The starting design was an 89-residue helical minibinder that lay with its first helix against a largely acidic, loop-rich surface of its target, a DUF3168 domain-containing protein from Pseudomonadota. All complexes described here were modeled, and the binding outcomes were predicted from them rather than measured.

Target sequence: MARLLTAYLKRSDMPSRAALQQAIDRLPFALTLDDGYVPLQTSGYLPCTLDGEDAGFDLRFTDVGANARDLAMTFRWGGDPREEAAALAVCAALAKTFGAIVERDGDQLSSGHMLEQAKGALV

Starting design: MLLLIFFLLLYYRLRRLAKRLAYREGNDPLRRKLEFEDGDAEEIKDPEELRRYALAVIRALIDAGFEEEAERAIEEHRRRFFERYLRER

The binder's Arg13, Arg16 and Arg20 on helix 1, with Arg80 on helix 4, formed salt bridges to an acidic cluster of target Glu53, Asp54 and Asp80. Binder Tyr12 rested on target Gly79, Asp80 and Pro81, and Tyr23 on target Tyr45 and Pro47. Binder Lys19 and Arg24 paired with target Glu83 and Asp34, respectively, while an acidic binder loop reached target Arg3.

## Trial 1: positions 24 and 39

Changing the binder's arginine 24 to lysine and glycine 39 to aspartate was predicted to be helpful. Position 24 lost its salt bridge to target Asp34. Position 39 kept its backbone hydrogen bond to target Arg3, which gained salt bridges from binder Asp38 and Asp40, so a more acidic loop may have suited that arginine. Both changes were carried forward.

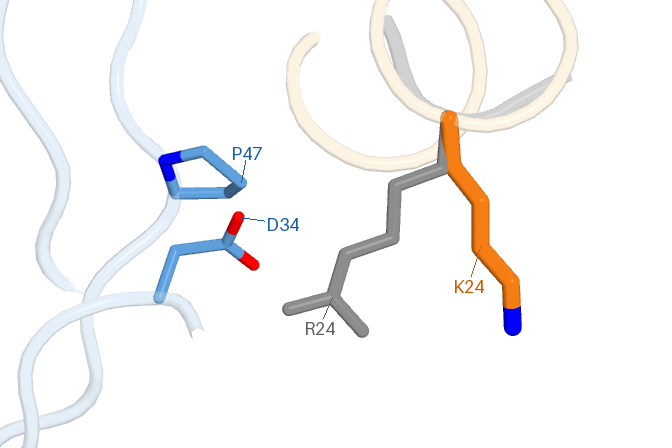
Arginine 24 to lysine near target Asp34 and Pro47, with the old side chain gray, the new one orange and target residues blue. Each close-up shows one of several predicted models, with close polar atoms joined by dashes; some don't hold up in repeat predictions, and the text doesn't count them.

## Trial 2: positions 23 and 25

With tyrosine 23 to alanine and glutamate 25 to histidine, the design ranked higher and became the running best. The contacts did not explain why: Ala23 only grazed target Tyr45, position 25 made no lasting contact before or after, and binder Asp38 lost its bridge to target Arg3.

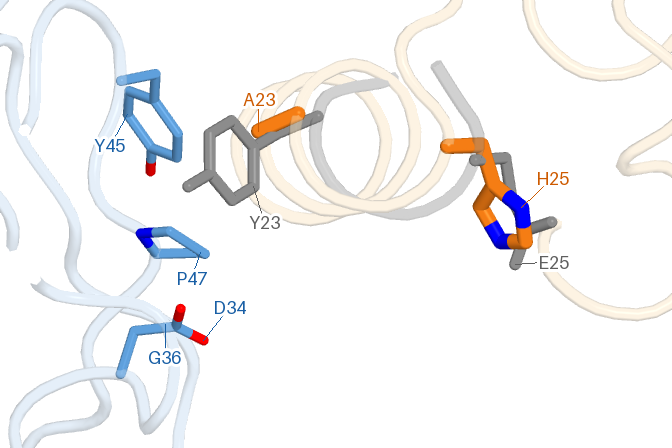
Tyrosine 23 to alanine and glutamate 25 to histidine, with target Asp34, Gly36, Tyr45 and Pro47.

## Trial 3: positions 13 and 24

Arginine 13 to glutamate with lysine 24 to tyrosine was computed to be strongly unfavorable. Glu13 put a negative charge beside target Glu53, which lost its bridges to binder positions 13 and 16. In the running best, Lys24 had come to pair with target Asp34 and Asp35; tyrosine exchanged those bridges for a hydrogen bond and packing at Asp34. Weaker charge pairing at either site could have been responsible.

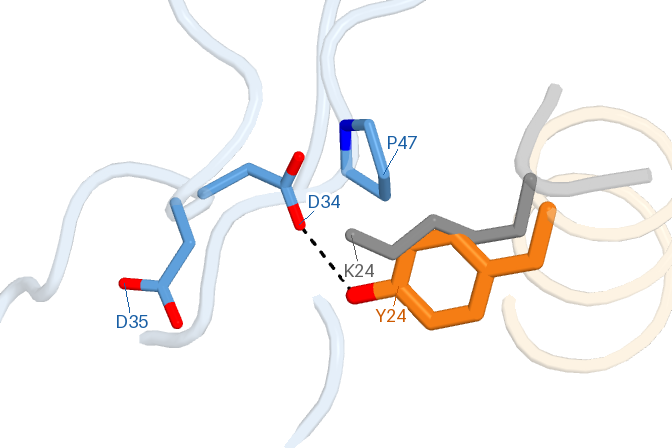
Lysine 24 to tyrosine beside target Asp34, Asp35 and Pro47.

## Trial 4: positions 13 and 40

Changing arginine 13 to histidine and aspartate 40 to phenylalanine was predicted to be very harmful. The original residues had bridged to target Glu53 and Arg3, respectively, roles that largely uncharged rings would probably fill poorly. The variant could not be placed reliably on the target.

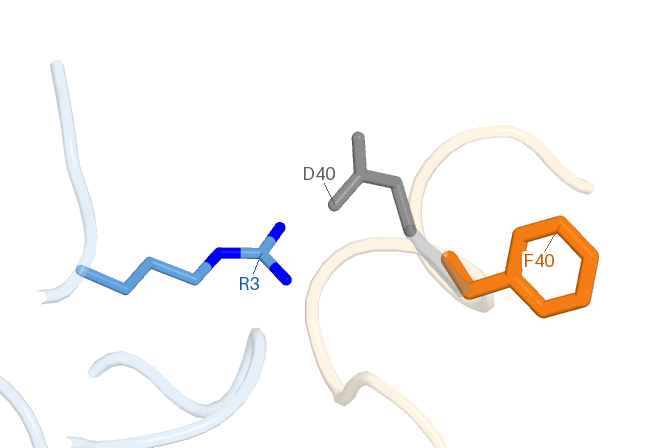
Aspartate 40 to phenylalanine near target Arg3, with the variant overlaid on the earlier pose.

## Trial 5: positions 17 and 80

The design ranked far lower with leucine 17 to histidine and arginine 80 to threonine. Position 17 still only brushed target Asp54, whereas the short Thr80 lost both packing and a salt bridge at target Glu53. That loss was a plausible cause, although it was not isolated.

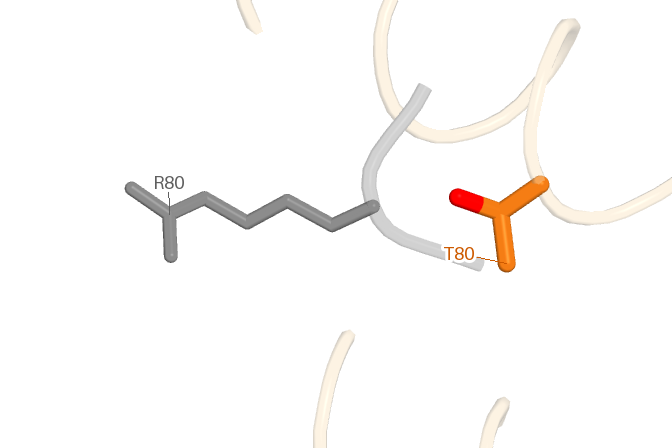
Arginine 80 to threonine, with the old binder overlaid on the new pose and no target residue near enough to draw.

## Trial 6: positions 19 and 40

Lysine 19 to arginine and aspartate 40 to glutamate were together computed to be unfavorable. Arg19 still lay against target Tyr45 but lacked the bridge to target Glu83, and Glu40 lacked the one to target Arg3. Both charges were preserved, suggesting that side-chain length and shape also mattered.

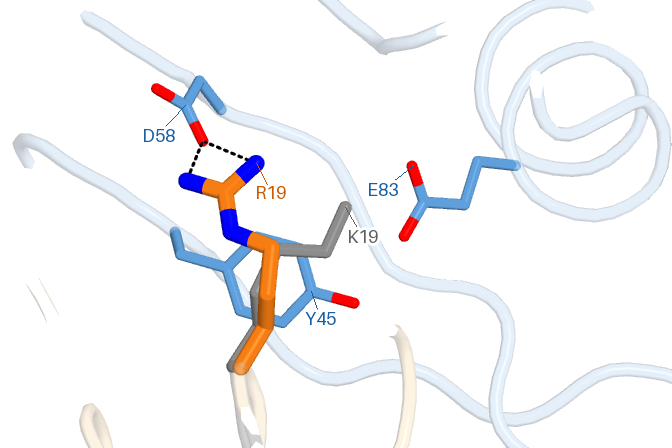
Lysine 19 to arginine among target Tyr45, Asp58 and Glu83.

## Trial 7: positions 24 and 39

Combining lysine 24 to tyrosine with aspartate 39 to proline was predicted to be highly harmful. No dependable binding arrangement emerged. Tyrosine removed the charge that had paired with target Asp34 and Asp35, and proline may have distorted the binder loop near target Arg3.

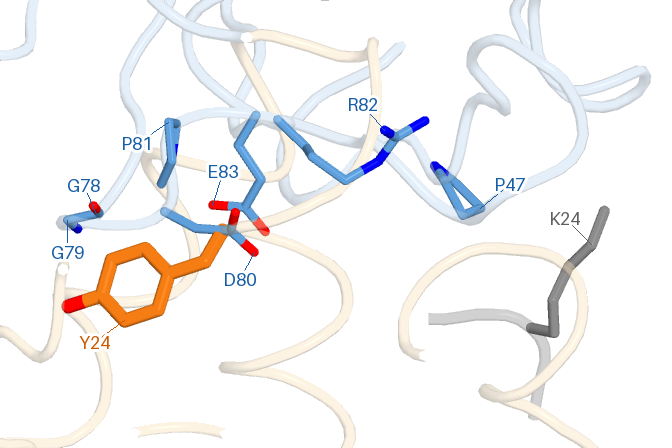
Lysine 24 to tyrosine, overlaid on the earlier pose, with target Pro47 and Gly78 through Glu83.

## Trial 8: positions 12 and 16

A variant carrying tyrosine 12 to proline and arginine 16 to lysine ranked far lower, and its placement was uncertain. Tyr12 had covered target Gly79 through Pro81 and hydrogen-bonded to the Gly79 backbone, while Arg16 had linked target Glu53, Asp54 and Asp80. Proline probably disturbed the helix, and lysine offered fewer hydrogen-bond donors than arginine.

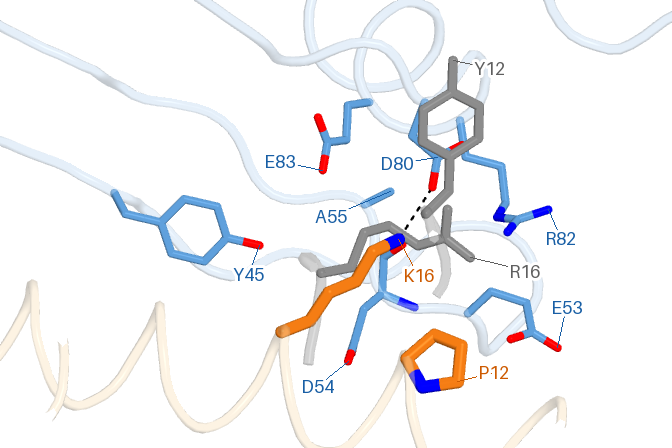
Tyrosine 12 to proline and arginine 16 to lysine, with target residues including Glu53, Asp54 and Asp80.

## Trial 9: positions 19 and 20

Changing lysine 19 to arginine and arginine 20 to valine was computed to be very unfavorable. Position 19 switched partners from target Glu83 to Asp58. Val20 still touched target Pro47 and Asp54 but could not form a salt bridge, and binder Arg16 lost its bridge to target Glu53. Packing apparently did not replace charge pairing.

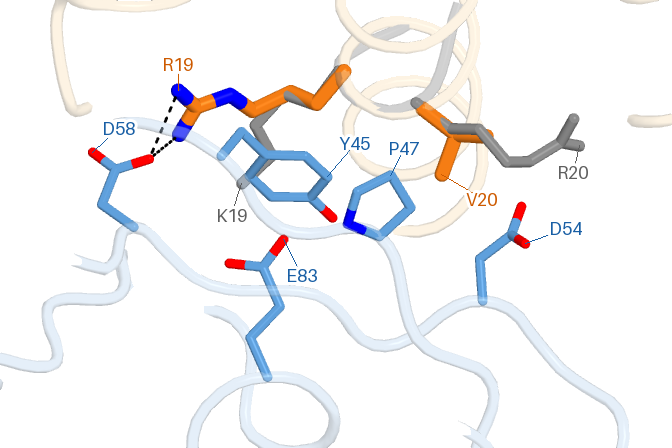
Lysine 19 to arginine and arginine 20 to valine, with target Tyr45, Pro47, Asp54, Asp58 and Glu83.

## Trial 10: positions 16 and 20

With arginine 16 to tyrosine and arginine 20 to serine, the design ranked much lower. Tyr16 found new packing and hydrogen bonds to the backbone of target Pro47 and Cys48. However, both arginines' salt bridges disappeared, as did those from binder Arg13 to target Glu53 and binder Lys24 to target Asp34. These losses likely outweighed the gains.

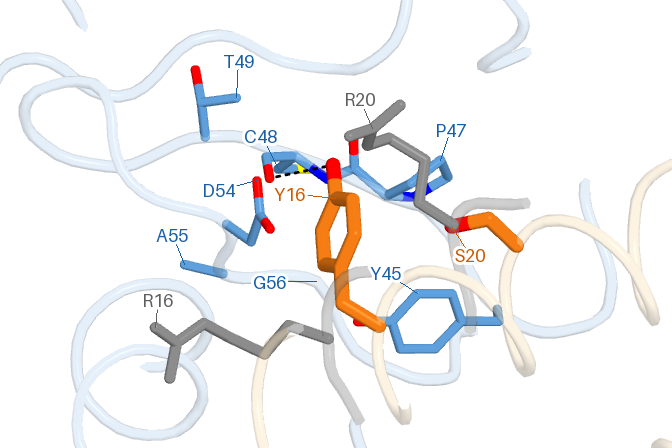
Arginine 16 to tyrosine and arginine 20 to serine, with target residues including Tyr45, Pro47, Cys48 and Asp54.

## Trial 11: positions 33 and 59

Lysine 33 to glutamine with arginine 59 to glutamine was predicted to be harmless, but offered no gain and was not kept. These positions, on helices 2 and 3, had no persistent target contact in either form, which may explain their tolerance.

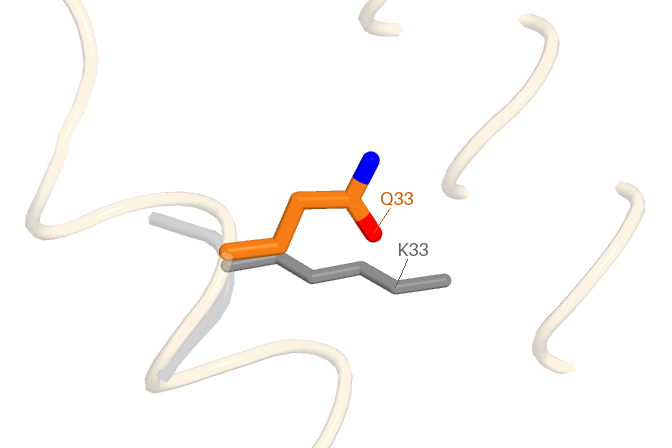
Lysine 33 to glutamine, with no target residue close enough to show.

## Trial 12: positions 13 and 23

Changing arginine 13 to glutamate and alanine 23 to serine was computed to be strongly unfavorable. Position 13 lost its hold on target Glu53, while Ser23 only skimmed target Tyr45 and Pro47. As in trial 3, charge reversal was a likely contributor, though the second change could not be excluded.

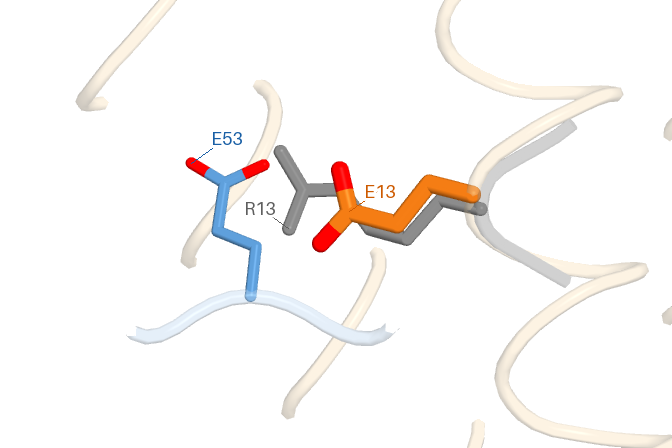
Arginine 13 to glutamate, shown with target Glu53.

## Trial 13: positions 16 and 40

The design ranked lower after changing arginine 16 to asparagine and aspartate 40 to tyrosine. Salt bridges from these positions to target Glu53, Asp80 and Arg3 were lost. Asn16 did hydrogen-bond to target Asp80 and the Asp54 backbone, perhaps preserving part of the arginine's role.

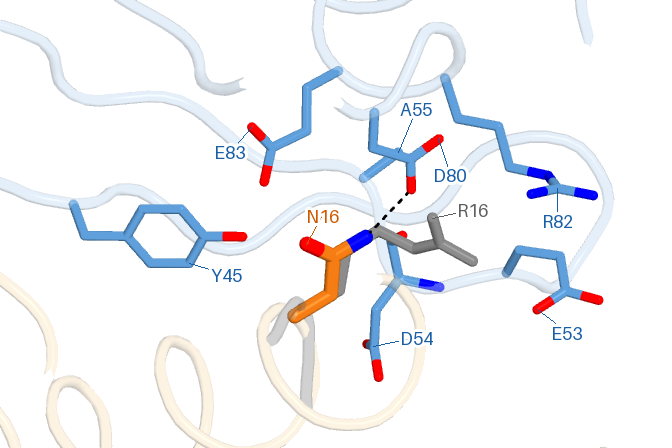
Arginine 16 to asparagine, with target residues including Glu53, Asp54 and Asp80.

## Trial 14: positions 16 and 20

Arginine 16 to isoleucine with arginine 20 to proline was predicted to be very harmful, and the modeled complex was unreliable. Neither nonpolar replacement could pair with the target's acidic cluster as the arginines had, and proline may also have bent helix 1.

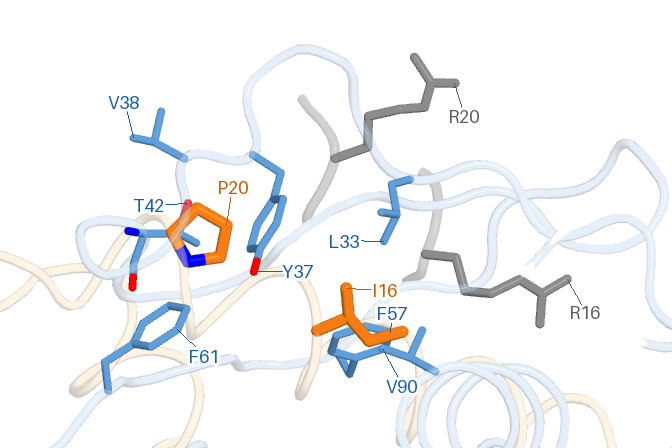
Arginine 16 to isoleucine and arginine 20 to proline, overlaid on the earlier pose, with target residues including Tyr37, Phe57 and Phe61.

## Trial 15: positions 58 and 61

Changing isoleucine 58 to glutamate and leucine 61 to isoleucine left the ranking about the same, and the running best stood. Neither helix 3 position engaged the target before or after, consistent with little role at the interface.

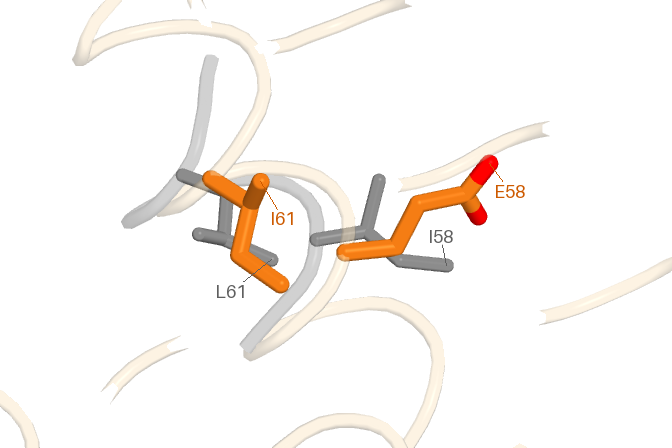
Isoleucine 58 to glutamate and leucine 61 to isoleucine, with no target residue within drawing range.

## Trial 16: positions 20 and 80

Together, arginine 20 to glycine and arginine 80 to lysine were computed to be highly unfavorable. Lys80 maintained the packing and salt bridge at target Glu53, whereas Gly20 gave up the bridge to target Asp54 and most contact with Pro47. Glycine, which also tends to destabilize helices, seemed the likelier cause.

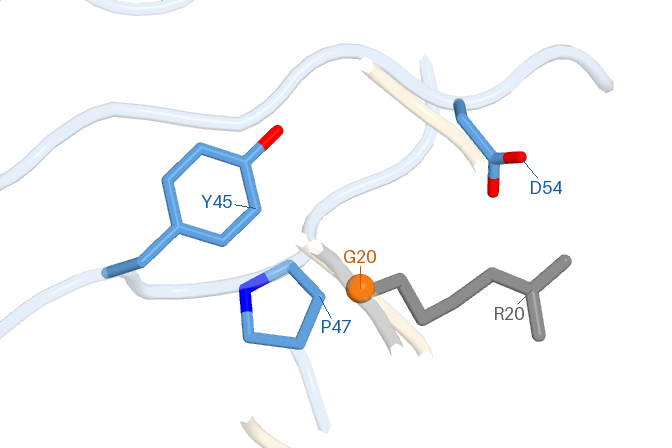
Arginine 20 to glycine near target Tyr45, Pro47 and Asp54.

## Trial 17: positions 23 and 42

Changing alanine 23 to valine and glutamate 42 to aspartate was computed to be favorable, and both changes entered the running best. Val23 settled against target Tyr45 and Pro47, where alanine had made little contact. Asp42 restored a salt bridge to target Arg3 that Glu42 had lost since the starting design. Nonpolar packing, charge pairing or both may have helped.

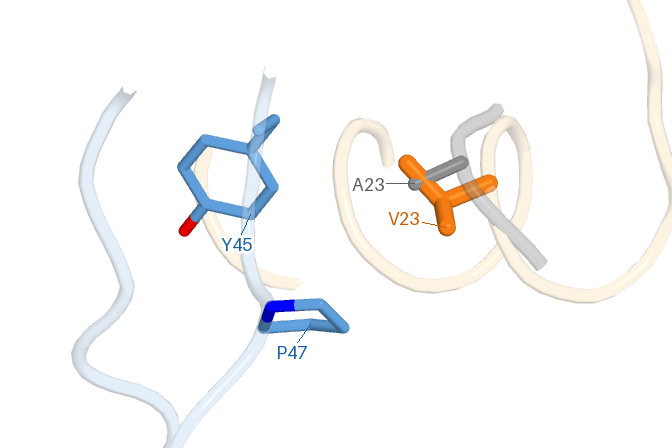
Alanine 23 to valine beside target Tyr45 and Pro47.

## Trial 18: positions 76 and 78

With glutamate 76 to lysine and arginine 78 to lysine, the design ranked far lower than the new running best and had no well-defined placement. Neither original helix 4 residue had steadily touched the target, so the contacts offered no explanation.

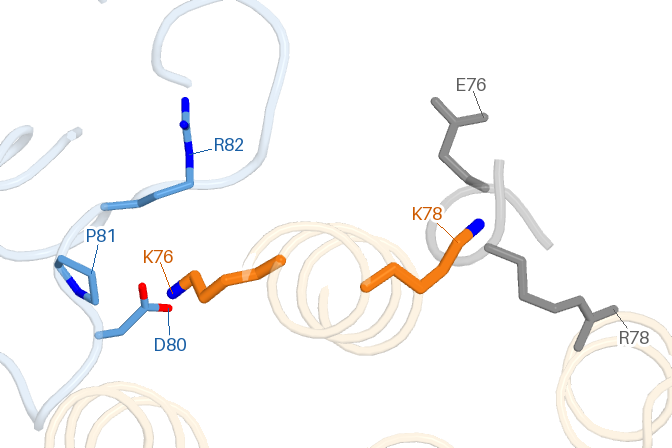
Glutamate 76 to lysine and arginine 78 to lysine, overlaid on the earlier pose, with target Asp80, Pro81 and Arg82.

## Trial 19: positions 76 and 80

Glutamate 76 to lysine with arginine 80 to lysine was predicted to be harmless, ranking about the same, and was not kept. Lys80 retained only a faint contact with target Glu53, but Lys76 formed a new salt bridge to it, possibly compensating.

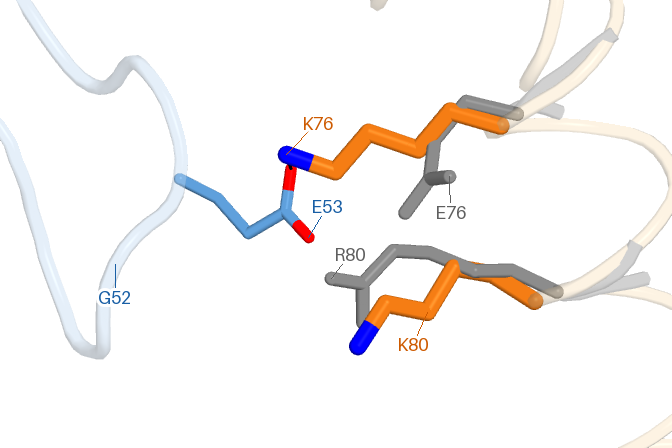
Glutamate 76 to lysine and arginine 80 to lysine near target Gly52 and Glu53.

## The final design

The overall best came from trial 17 and ranked far higher than the start, with a confidently predicted interface. It carried Val23, Lys24, His25, Asp39 and Asp42.

Final design: MLLLIFFLLLYYRLRRLAKRLAVKHGNDPLRRKLEFEDDDADEIKDPEELRRYALAVIRALIDAGFEEEAERAIEEHRRRFFERYLRER

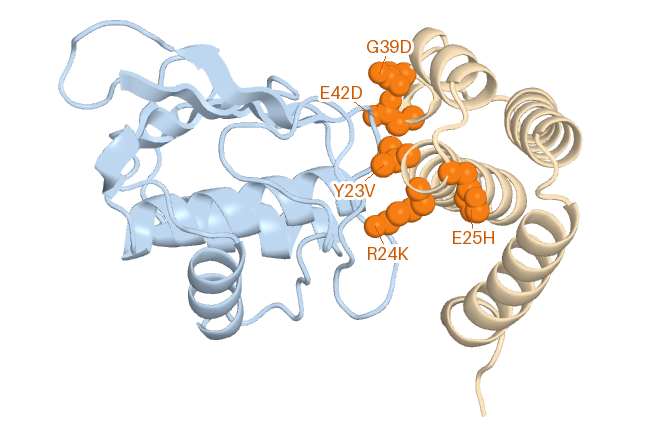
The final complex, with the target pale blue, the binder pale orange and side chains that differ from the start as orange spheres.

## What the target wanted

Because changes came in pairs, preferences at single positions remained inferences. The predictions chiefly favored a positively charged helix face, with arginines at binder positions 13, 16 and 20 meeting target Glu53, Asp54 and Asp80. They also favored a basic side chain reaching target Glu53 from helix 4, supplied by Arg80 or, in one variant, Lys76.

Around this core, the highest-ranked binder had a tyrosine at 12 over target Gly79 through Pro81, a lysine at 19 for target Glu83, and a lysine at 24 for target Asp34 and Asp35. A compact nonpolar residue at 23 appeared to suit target Tyr45 and Pro47, as did aspartates at binder positions 39, 40 and 42 near target Arg3.

The predictions disfavored designs that neutralized or reversed the core positive charges, put proline or glycine in the contacting helix, or placed aromatic rings at binder positions 24 or 40. Even charge-preserving changes were risky, since both variants with arginine at 19 lost the bridge to target Glu83 and ranked lower.